Tuning a minibinder against a DUF2249 domain protein

The target is a DUF2249 domain-containing protein from a Trueperaceae bacterium, possibly just one domain of it. Its site is mostly helical: a stretch from Pro72 to His76, another from Lys101 to Glu110, and His98 in a loop. The binder is a 92-residue minibinder that faces this site mainly with helices 2 and 4. All structures and effects here come from comparing computed models, and none is measured.

Target sequence: MLRPDHIYIDMQSCVLCGVCEDLLPGALTHLERIEVTSAALDAMAACPTGAIRWSEGSSMQQQQLDVRTIIPRERHPLIFQTFDALGVGASFELINDHDPKPLYYQLQAERPGQLDWEYLEQGPEVWRVRVGRAA

Starting binder, the first lead: SRLVEAVEDLIEEYPEYFDDDEPGYNMGWMFRFFKREVEKAEEEGDEELIEKLAKVHEKMVEAMEKIEEEGGENLMEVYLKLIEALFEVIRR

Here is the predicted structure of the unmutated complex.
Amino acid sequence: MLRPDHIYIDMQSCVLCGVCEDLLPGALTHLERIEVTSAALDAMAACPTGAIRWSEGSSMQQQQLDVRTIIPRERHPLIFQTFDALGVGASFELINDHDPKPLYYQLQAERPGQLDWEYLEQGPEVWRVRVGRAA
Amino acid sequence: SRLVEAVEDLIEEYPEYFDDDEPGYNMGWMFRFFKREVEKAEEEGDEELIEKLAKVHEKMVEAMEKIEEEGGENLMEVYLKLIEALFEVIRR
Repeated sequence: MLRPDHIYIDMQSCVLCGVCEDLLPGALTHLERIEVTSAALDAMAACPTGAIRWSEGSSMQQQQLDVRTIIPRERHPLIFQTFDALGVGASFELINDHDPKPLYYQLQAERPGQLDWEYLEQGPEVWRVRVGRAA
Repeated sequence: SRLVEAVEDLIEEYPEYFDDDEPGYNMGWMFRFFKREVEKAEEEGDEELIEKLAKVHEKMVEAMEKIEEEGGENLMEVYLKLIEALFEVIRR
């Protein structure tokens, strides 16, 4: 498992005491994505309600899209919607029952300059690809 | 242009291959992309590229006739080879 690459502030637990802002200026401005630095870890440790937490894998464990159980005609809109929803630099893991190379070419053609593509597992029964948005 | 018209004729002749049933297996996007690349090459006057694209078109016609004869059992291998040939021509 990949470790988390950021922390966030759970606003349901936060009581707006300001301790984290003293230790990490800007924490309340960037509450959903705080870079992991020593100052950020100090702020997390000092939070009186424990509202500052590690991301629950959404940024470290790539979102997985397993299409093996999805009927073929629903796969295209789901994959393209997932890709279009990515922020620049984000990615998801596609899990397929065969080589998705035709999809690679379609993404290159229809989203030029935006695709990062990395095979993580190359069959014969399970194919895993990291599909990332580079721009 | 004659090549663009030839590609359009191919698309009209094989409409059943333009469904979006599975990502990347829909030949329609490939033919539309190919047509766009031909148009760009013609606008730029790149005669070497136009000639190479005409050869890719010949391969597409041959492949579609073969798919009809054989019932499409190897459709994905043929389709992938056509895509690869197209990208080799335009990317070089």

1. E22F changes Glu22 in binder helix 2, which forms a salt bridge with the target's Arg75 and a hydrogen bond to its His98. The mutant is expected to bind less avidly than the current lead. No reliable binding mode emerges, probably because phenylalanine can replace neither polar interaction.

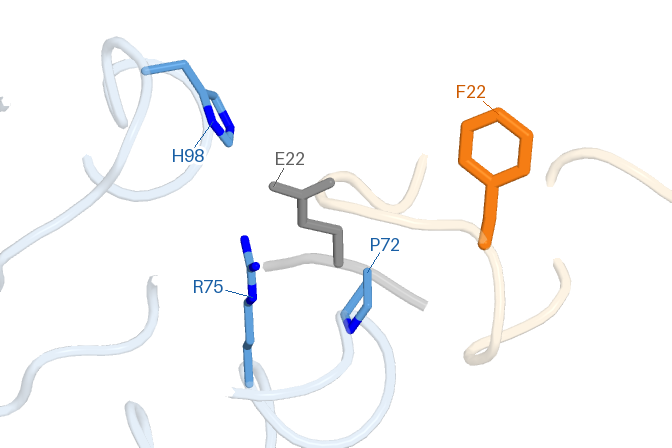
E22F laid onto the earlier pose near target Pro72, Arg75 and His98, with the old side chain gray, the new one orange and target residues blue. Dashes in these pictures mark polar contacts in a single prediction; the text follows the consensus of the predictions, so the two can differ.

2. F87L changes Phe87 in binder helix 4, which rests against the target's Tyr105 and Gln108. This variant is predicted to show stronger binding than the current lead, and it takes over. Leu87 sits against target Tyr105 and Ala109, and the binder shifts. Its Tyr25 now meets target His76, while its Trp29 gains a hydrogen bond and its Arg36 a salt bridge, both to target Glu110. In exchange, binder Glu22 loses target Arg75, and binder Pro23 leaves both Arg75 and His76. The smaller side chain probably lets the helices settle into a better fit.

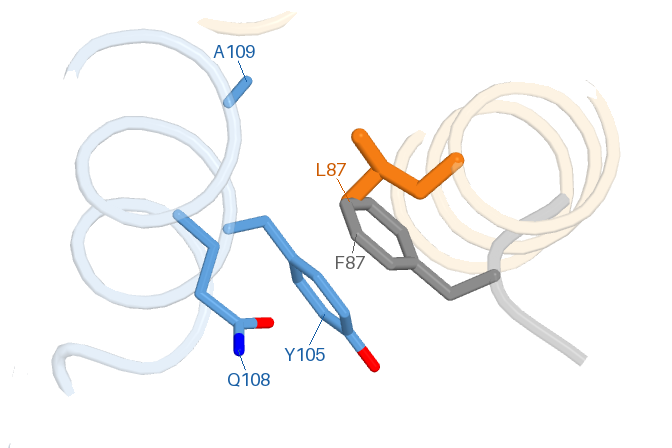
F87L with target Tyr105, Gln108 and Ala109.

3. L80M changes Leu80 in binder helix 4, which leans on the target's Tyr105. The binder with L80M is a weaker predicted hit than the current lead. Its placement becomes uncertain. Methionine is also hydrophobic, but its flexible, unbranched chain may fit less snugly.

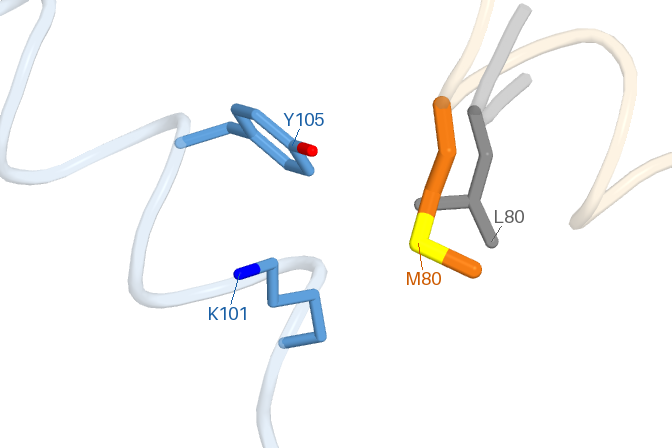
L80M with target Lys101 and Tyr105.

4. E84D shortens Glu84 in binder helix 4, which both lies against the target's Tyr105 and hydrogen-bonds to it. With this change, the target is expected to find the binder a looser partner than the current lead. The model offers no convincing complex. Aspartate keeps the charge but probably lacks the reach, and it is a poorer helix former.

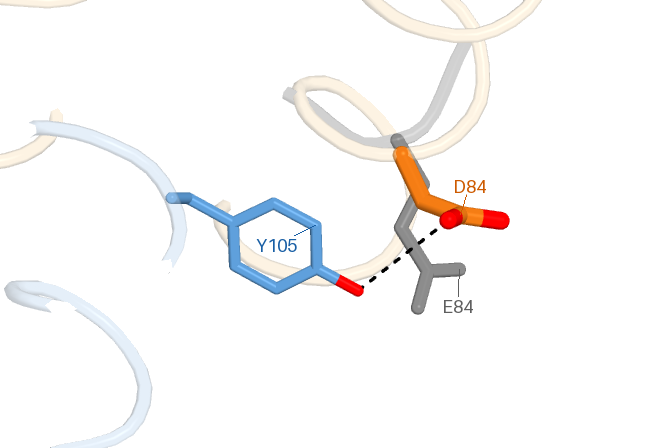
E84D with target Tyr105.

5. E22R reverses the charge of binder Glu22, which in the current lead hydrogen-bonds to the target's His98. The predicted binding outlook against that lead is negative. Arg22 finds no lasting contact. As with phenylalanine, the likely cost is losing a hydrogen-bond acceptor for the histidine.

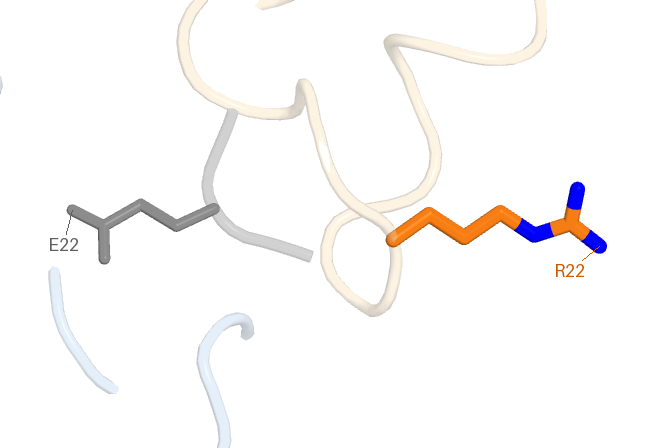
E22R, with the old binder laid onto the new pose and no target residue close enough to draw.

6. E84M returns to binder Glu84, with its packing and hydrogen bond on the target's Tyr105. This variant is predicted to bind worse than the current lead. Met84 still touches the tyrosine, but the hydrogen bond is gone. Taken with aspartate, this suggests that the position benefits from both length and a polar tip.

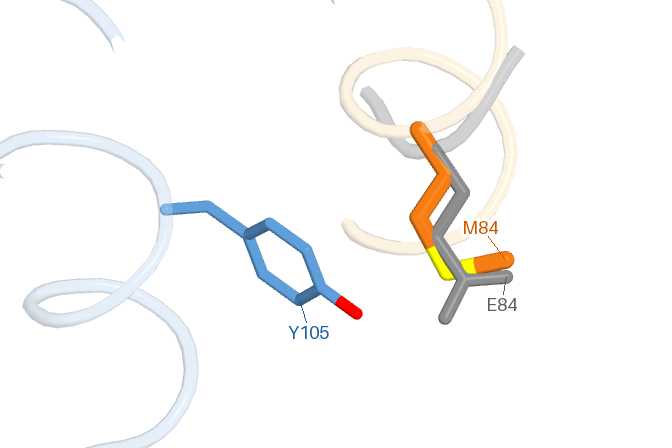
E84M with target Tyr105.

7. I83V trims Ile83 in binder helix 4, another neighbor of the target's Tyr105. The mutant is expected to bind far less avidly than the current lead. No dependable pose remains. Valine is only one carbon smaller, so the fit around the tyrosine seems to tolerate little empty space.

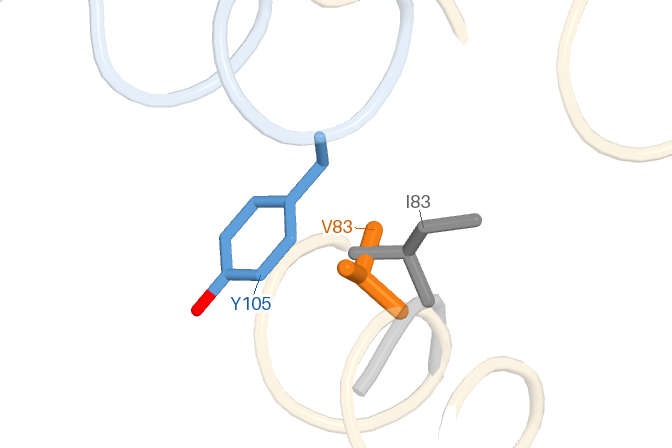
I83V laid onto the earlier pose, with target Tyr105.

8. Y25I changes Tyr25 in binder helix 2, which lies against the target's His76. The variant shows much weaker modelled binding than the current lead. The model cannot place it with confidence. Isoleucine removes both ring and hydroxyl, and either loss could be responsible.

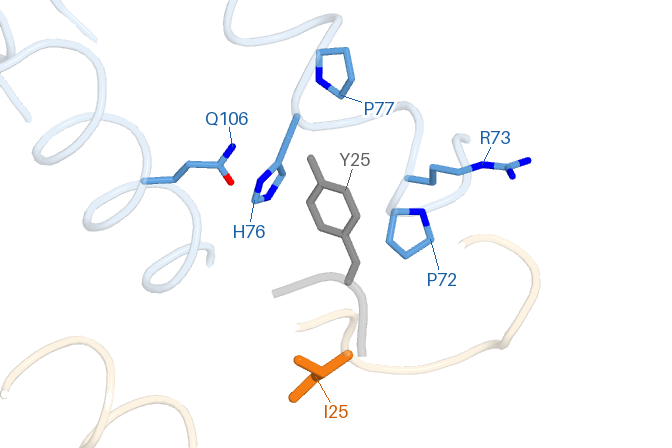
Y25I laid onto the earlier pose, with target Pro72, Arg73, His76 and Gln106.

9. F33M changes Phe33 in binder helix 2, which covers the target's Ala109. The binder with F33M is a far weaker predicted hit than the current lead. Its docking is unresolved. Alanine offers only a small knob, which a broad, rigid ring probably covers better than a flexible chain.

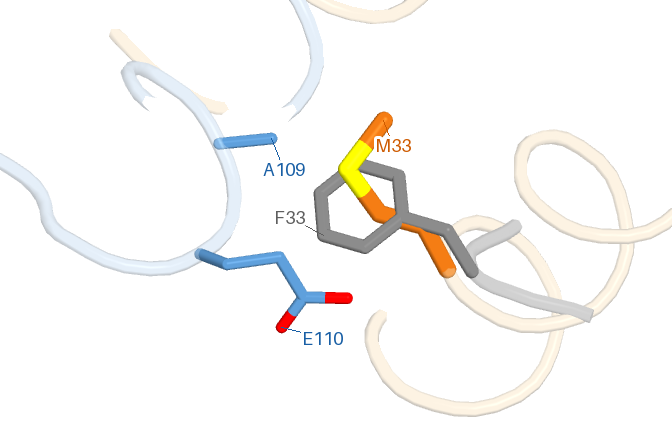
F33M laid onto the earlier pose, with target Ala109 and Glu110.

10. W29R changes Trp29 in binder helix 2, which spans the target's Gln106, Ala109 and Glu110 and hydrogen-bonds to the last. The target is expected to find this a much looser partner than the current lead. No credible arrangement appears. Arginine could in principle pair with the glutamate, but that apparently cannot replace the indole's flat surface.

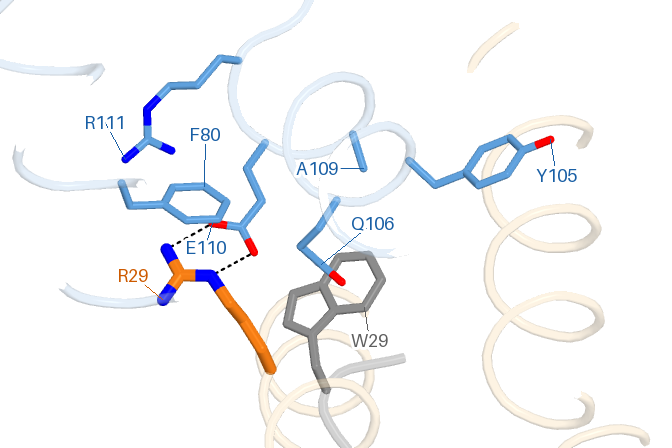
W29R with target Tyr105, Gln106, Ala109 and Glu110.

11. W29L puts leucine in place of the same binder tryptophan, over target Gln106, Ala109 and Glu110. The computed outlook against the current lead is very negative. Again the pose is uncertain. Neither a donor nor a hydrophobe suffices alone, which suggests that tryptophan works by combining breadth with a hydrogen-bonding NH.

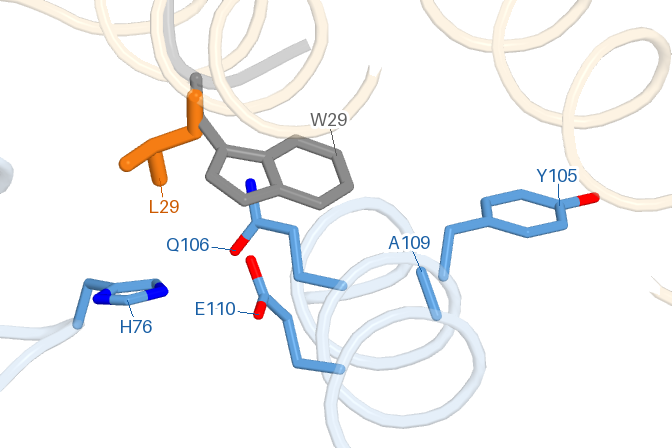
W29L with target His76, Gln106, Ala109 and Glu110.

12. Y25F removes just the hydroxyl from binder Tyr25, the neighbor of target His76. This variant is predicted to bind far worse than the current lead. It has no well-defined pose despite keeping the ring. That points to the hydroxyl, although the lead shows no hydrogen bond from it to the target, so the contacts leave the size of the loss unexplained.

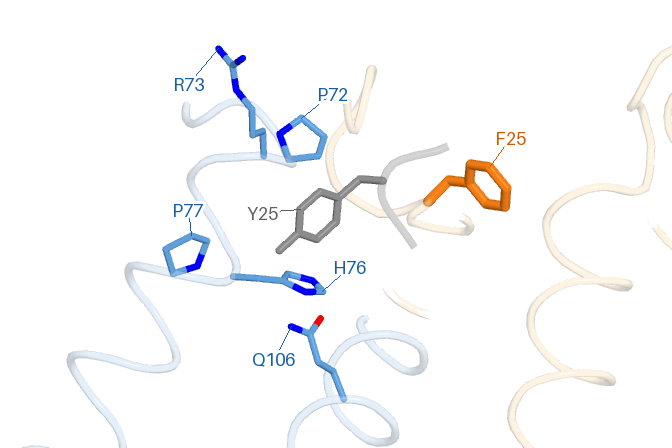
Y25F laid onto the earlier pose, with target Pro72, Arg73, His76 and Gln106.

13. R36Q changes Arg36 in binder helix 2, the salt-bridge partner of the target's Glu110. The mutant is expected to bind far less avidly than the current lead. The model settles on no trustworthy complex. Glutamine is shorter and neutral, so the charge pair probably helps anchor this end of the helix.

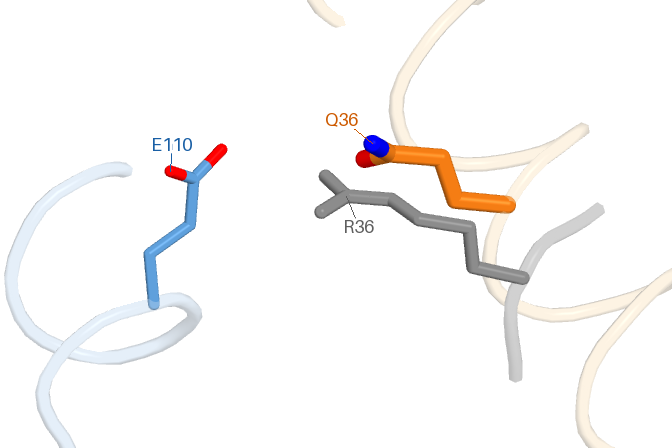
R36Q with target Glu110.

14. N26Y changes Asn26 in binder helix 2, which only grazes the target's His76 and Pro102. The variant is predicted to show much stronger binding than the current lead, and it is carried forward with F87L. Tyr26 nestles among target His76, Pro102, Leu103 and Gln106, hydrogen-bonding to His76 and the Leu103 backbone. It seems to fill a space between the target's helical stretches that asparagine left open. Binder Tyr25 also gains contact with target Gln106. Binder Glu84 loses its hydrogen bond to target Tyr105, so that bond is evidently dispensable here.

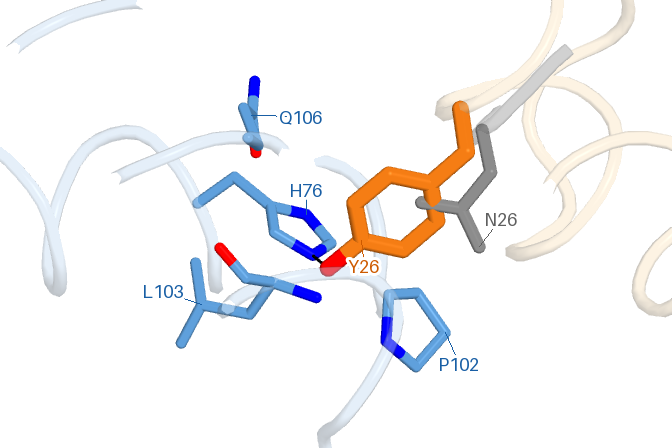
N26Y with target His76, Pro102, Leu103 and Gln106.

15. G24A changes Gly24 in binder helix 2, which has no consistent target contact in the current lead. The binder with G24A is a stronger predicted hit and becomes the lead. Ala24 makes no steady contact either, but binder Asp19, in a nearby loop, now touches target Arg73. The benefit is probably indirect, since alanine favors a helix more than glycine does and may steady this segment.

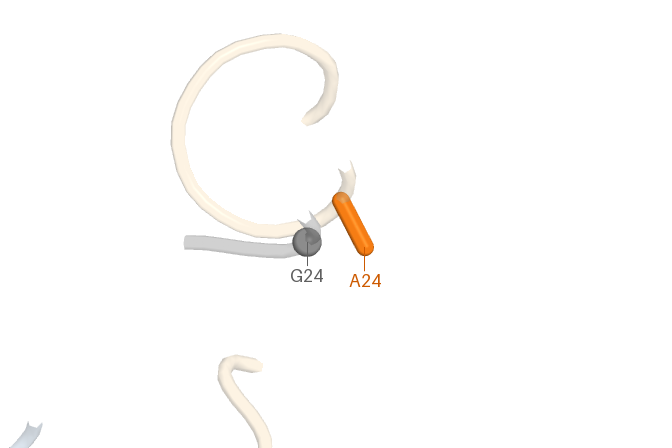
G24A, with no target residue close enough to draw.

16. E39K reverses the charge of Glu39 in binder helix 2, which has no regular partner on the target. The target is expected to find the binder an essentially unchanged partner, and the current lead stays. Lys39 does not engage the target either, which is probably why the charge matters little.

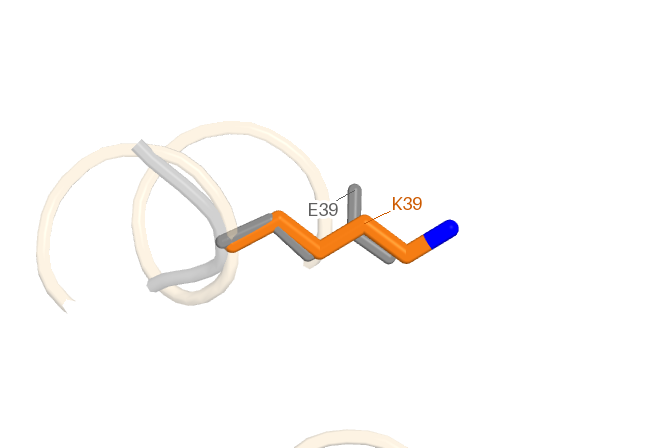
E39K, with no target residue close enough to draw.

17. A85P changes Ala85 in binder helix 4, which makes no persistent target contact. The predicted binding outlook is neutral, and the current lead stays. Pro85 also stays clear of the target, while binder Leu80 loses touch with target Lys101. Proline usually strains a helix, so this result says little about whether the fold would tolerate it.

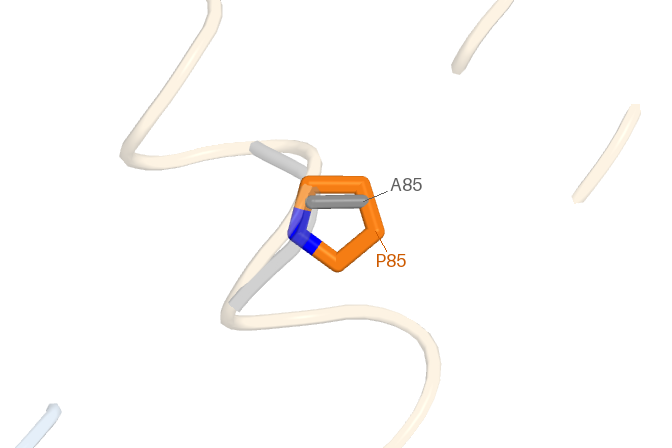
A85P, with no target residue close enough to draw.

18. F33L revisits binder Phe33, the ring over the target's Ala109. This variant is predicted to bind worse than the current lead. Leu33 only brushes the alanine. As with methionine, an aliphatic side chain seems unable to supply the ring's coverage.

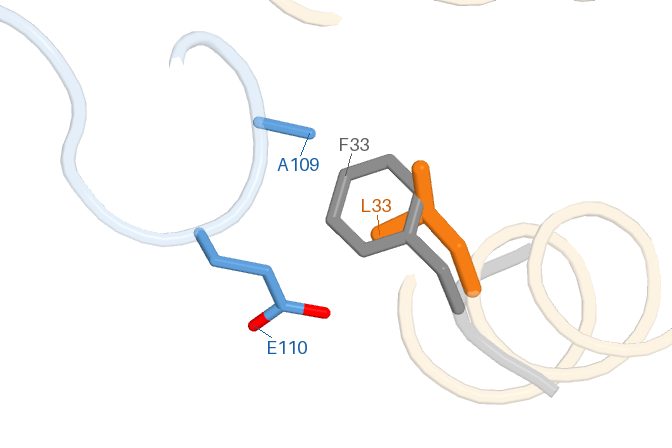
F33L with target Ala109 and Glu110.

19. L80I changes binder Leu80, which in the current lead touches the target's Lys101, Pro102 and Tyr105. The mutant is expected to bind less avidly than that lead. Ile80 keeps only the tyrosine, and the return of binder Glu84's hydrogen bond to it does not compensate. With methionine also falling short, leucine's particular shape appears to matter.

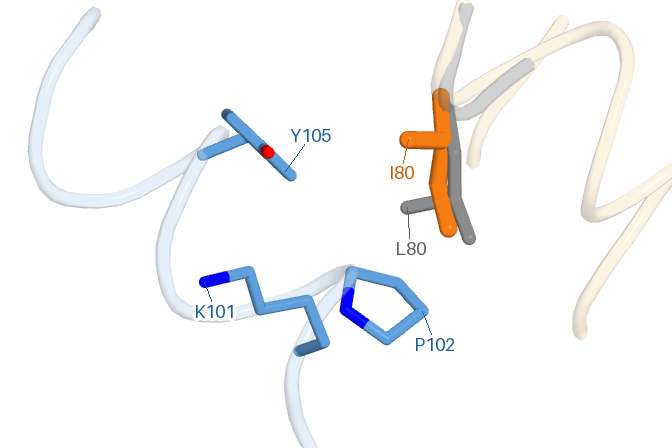
L80I with target Lys101, Pro102 and Tyr105.

The best design carries F87L, N26Y and G24A. Its modelled interface is confident, and it is predicted to bind far better than the start.

Final binder: SRLVEAVEDLIEEYPEYFDDDEPAYYMGWMFRFFKREVEKAEEEGDEELIEKLAKVHEKMVEAMEKIEEEGGENLMEVYLKLIEALLEVIRR

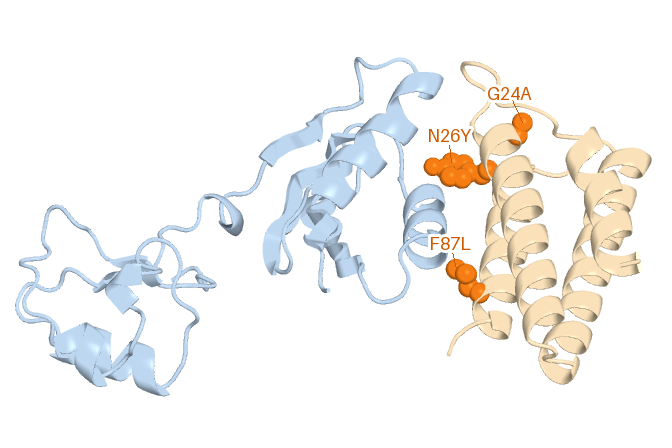
The final complex, with the target pale blue, the binder pale orange and side chains that differ from the start as orange spheres.

The predictions favor close hydrophobic packing around the target's Tyr105 and Pro102, supplied by binder helix 4. That means leucine at 80, isoleucine at 83 and leucine rather than phenylalanine at 87, with a full-length glutamate at 84. Binder Met76 and Tyr79 also contact target Pro102, though neither is varied here.

On binder helix 2, they favor aromatic side chains, most with a polar group. Tyr26 fills the space between target His76 and Leu103, Tyr25 touches target His76 and hydrogen-bonds to Gln106, Trp29 spans target Gln106 to Glu110, and Phe33 covers target Ala109. Binder Glu22 and Arg36 hold the ends through target His98 and Glu110, and alanine is preferred to glycine at binder position 24.

The changes to avoid, on these predictions, are replacing those rings, removing binder Tyr25's hydroxyl, giving up the charges at 22 and 36, and even conservative swaps at 80, 83 and 84. The changes tried at binder positions 39 and 85, away from the contacts, offer no predicted gain.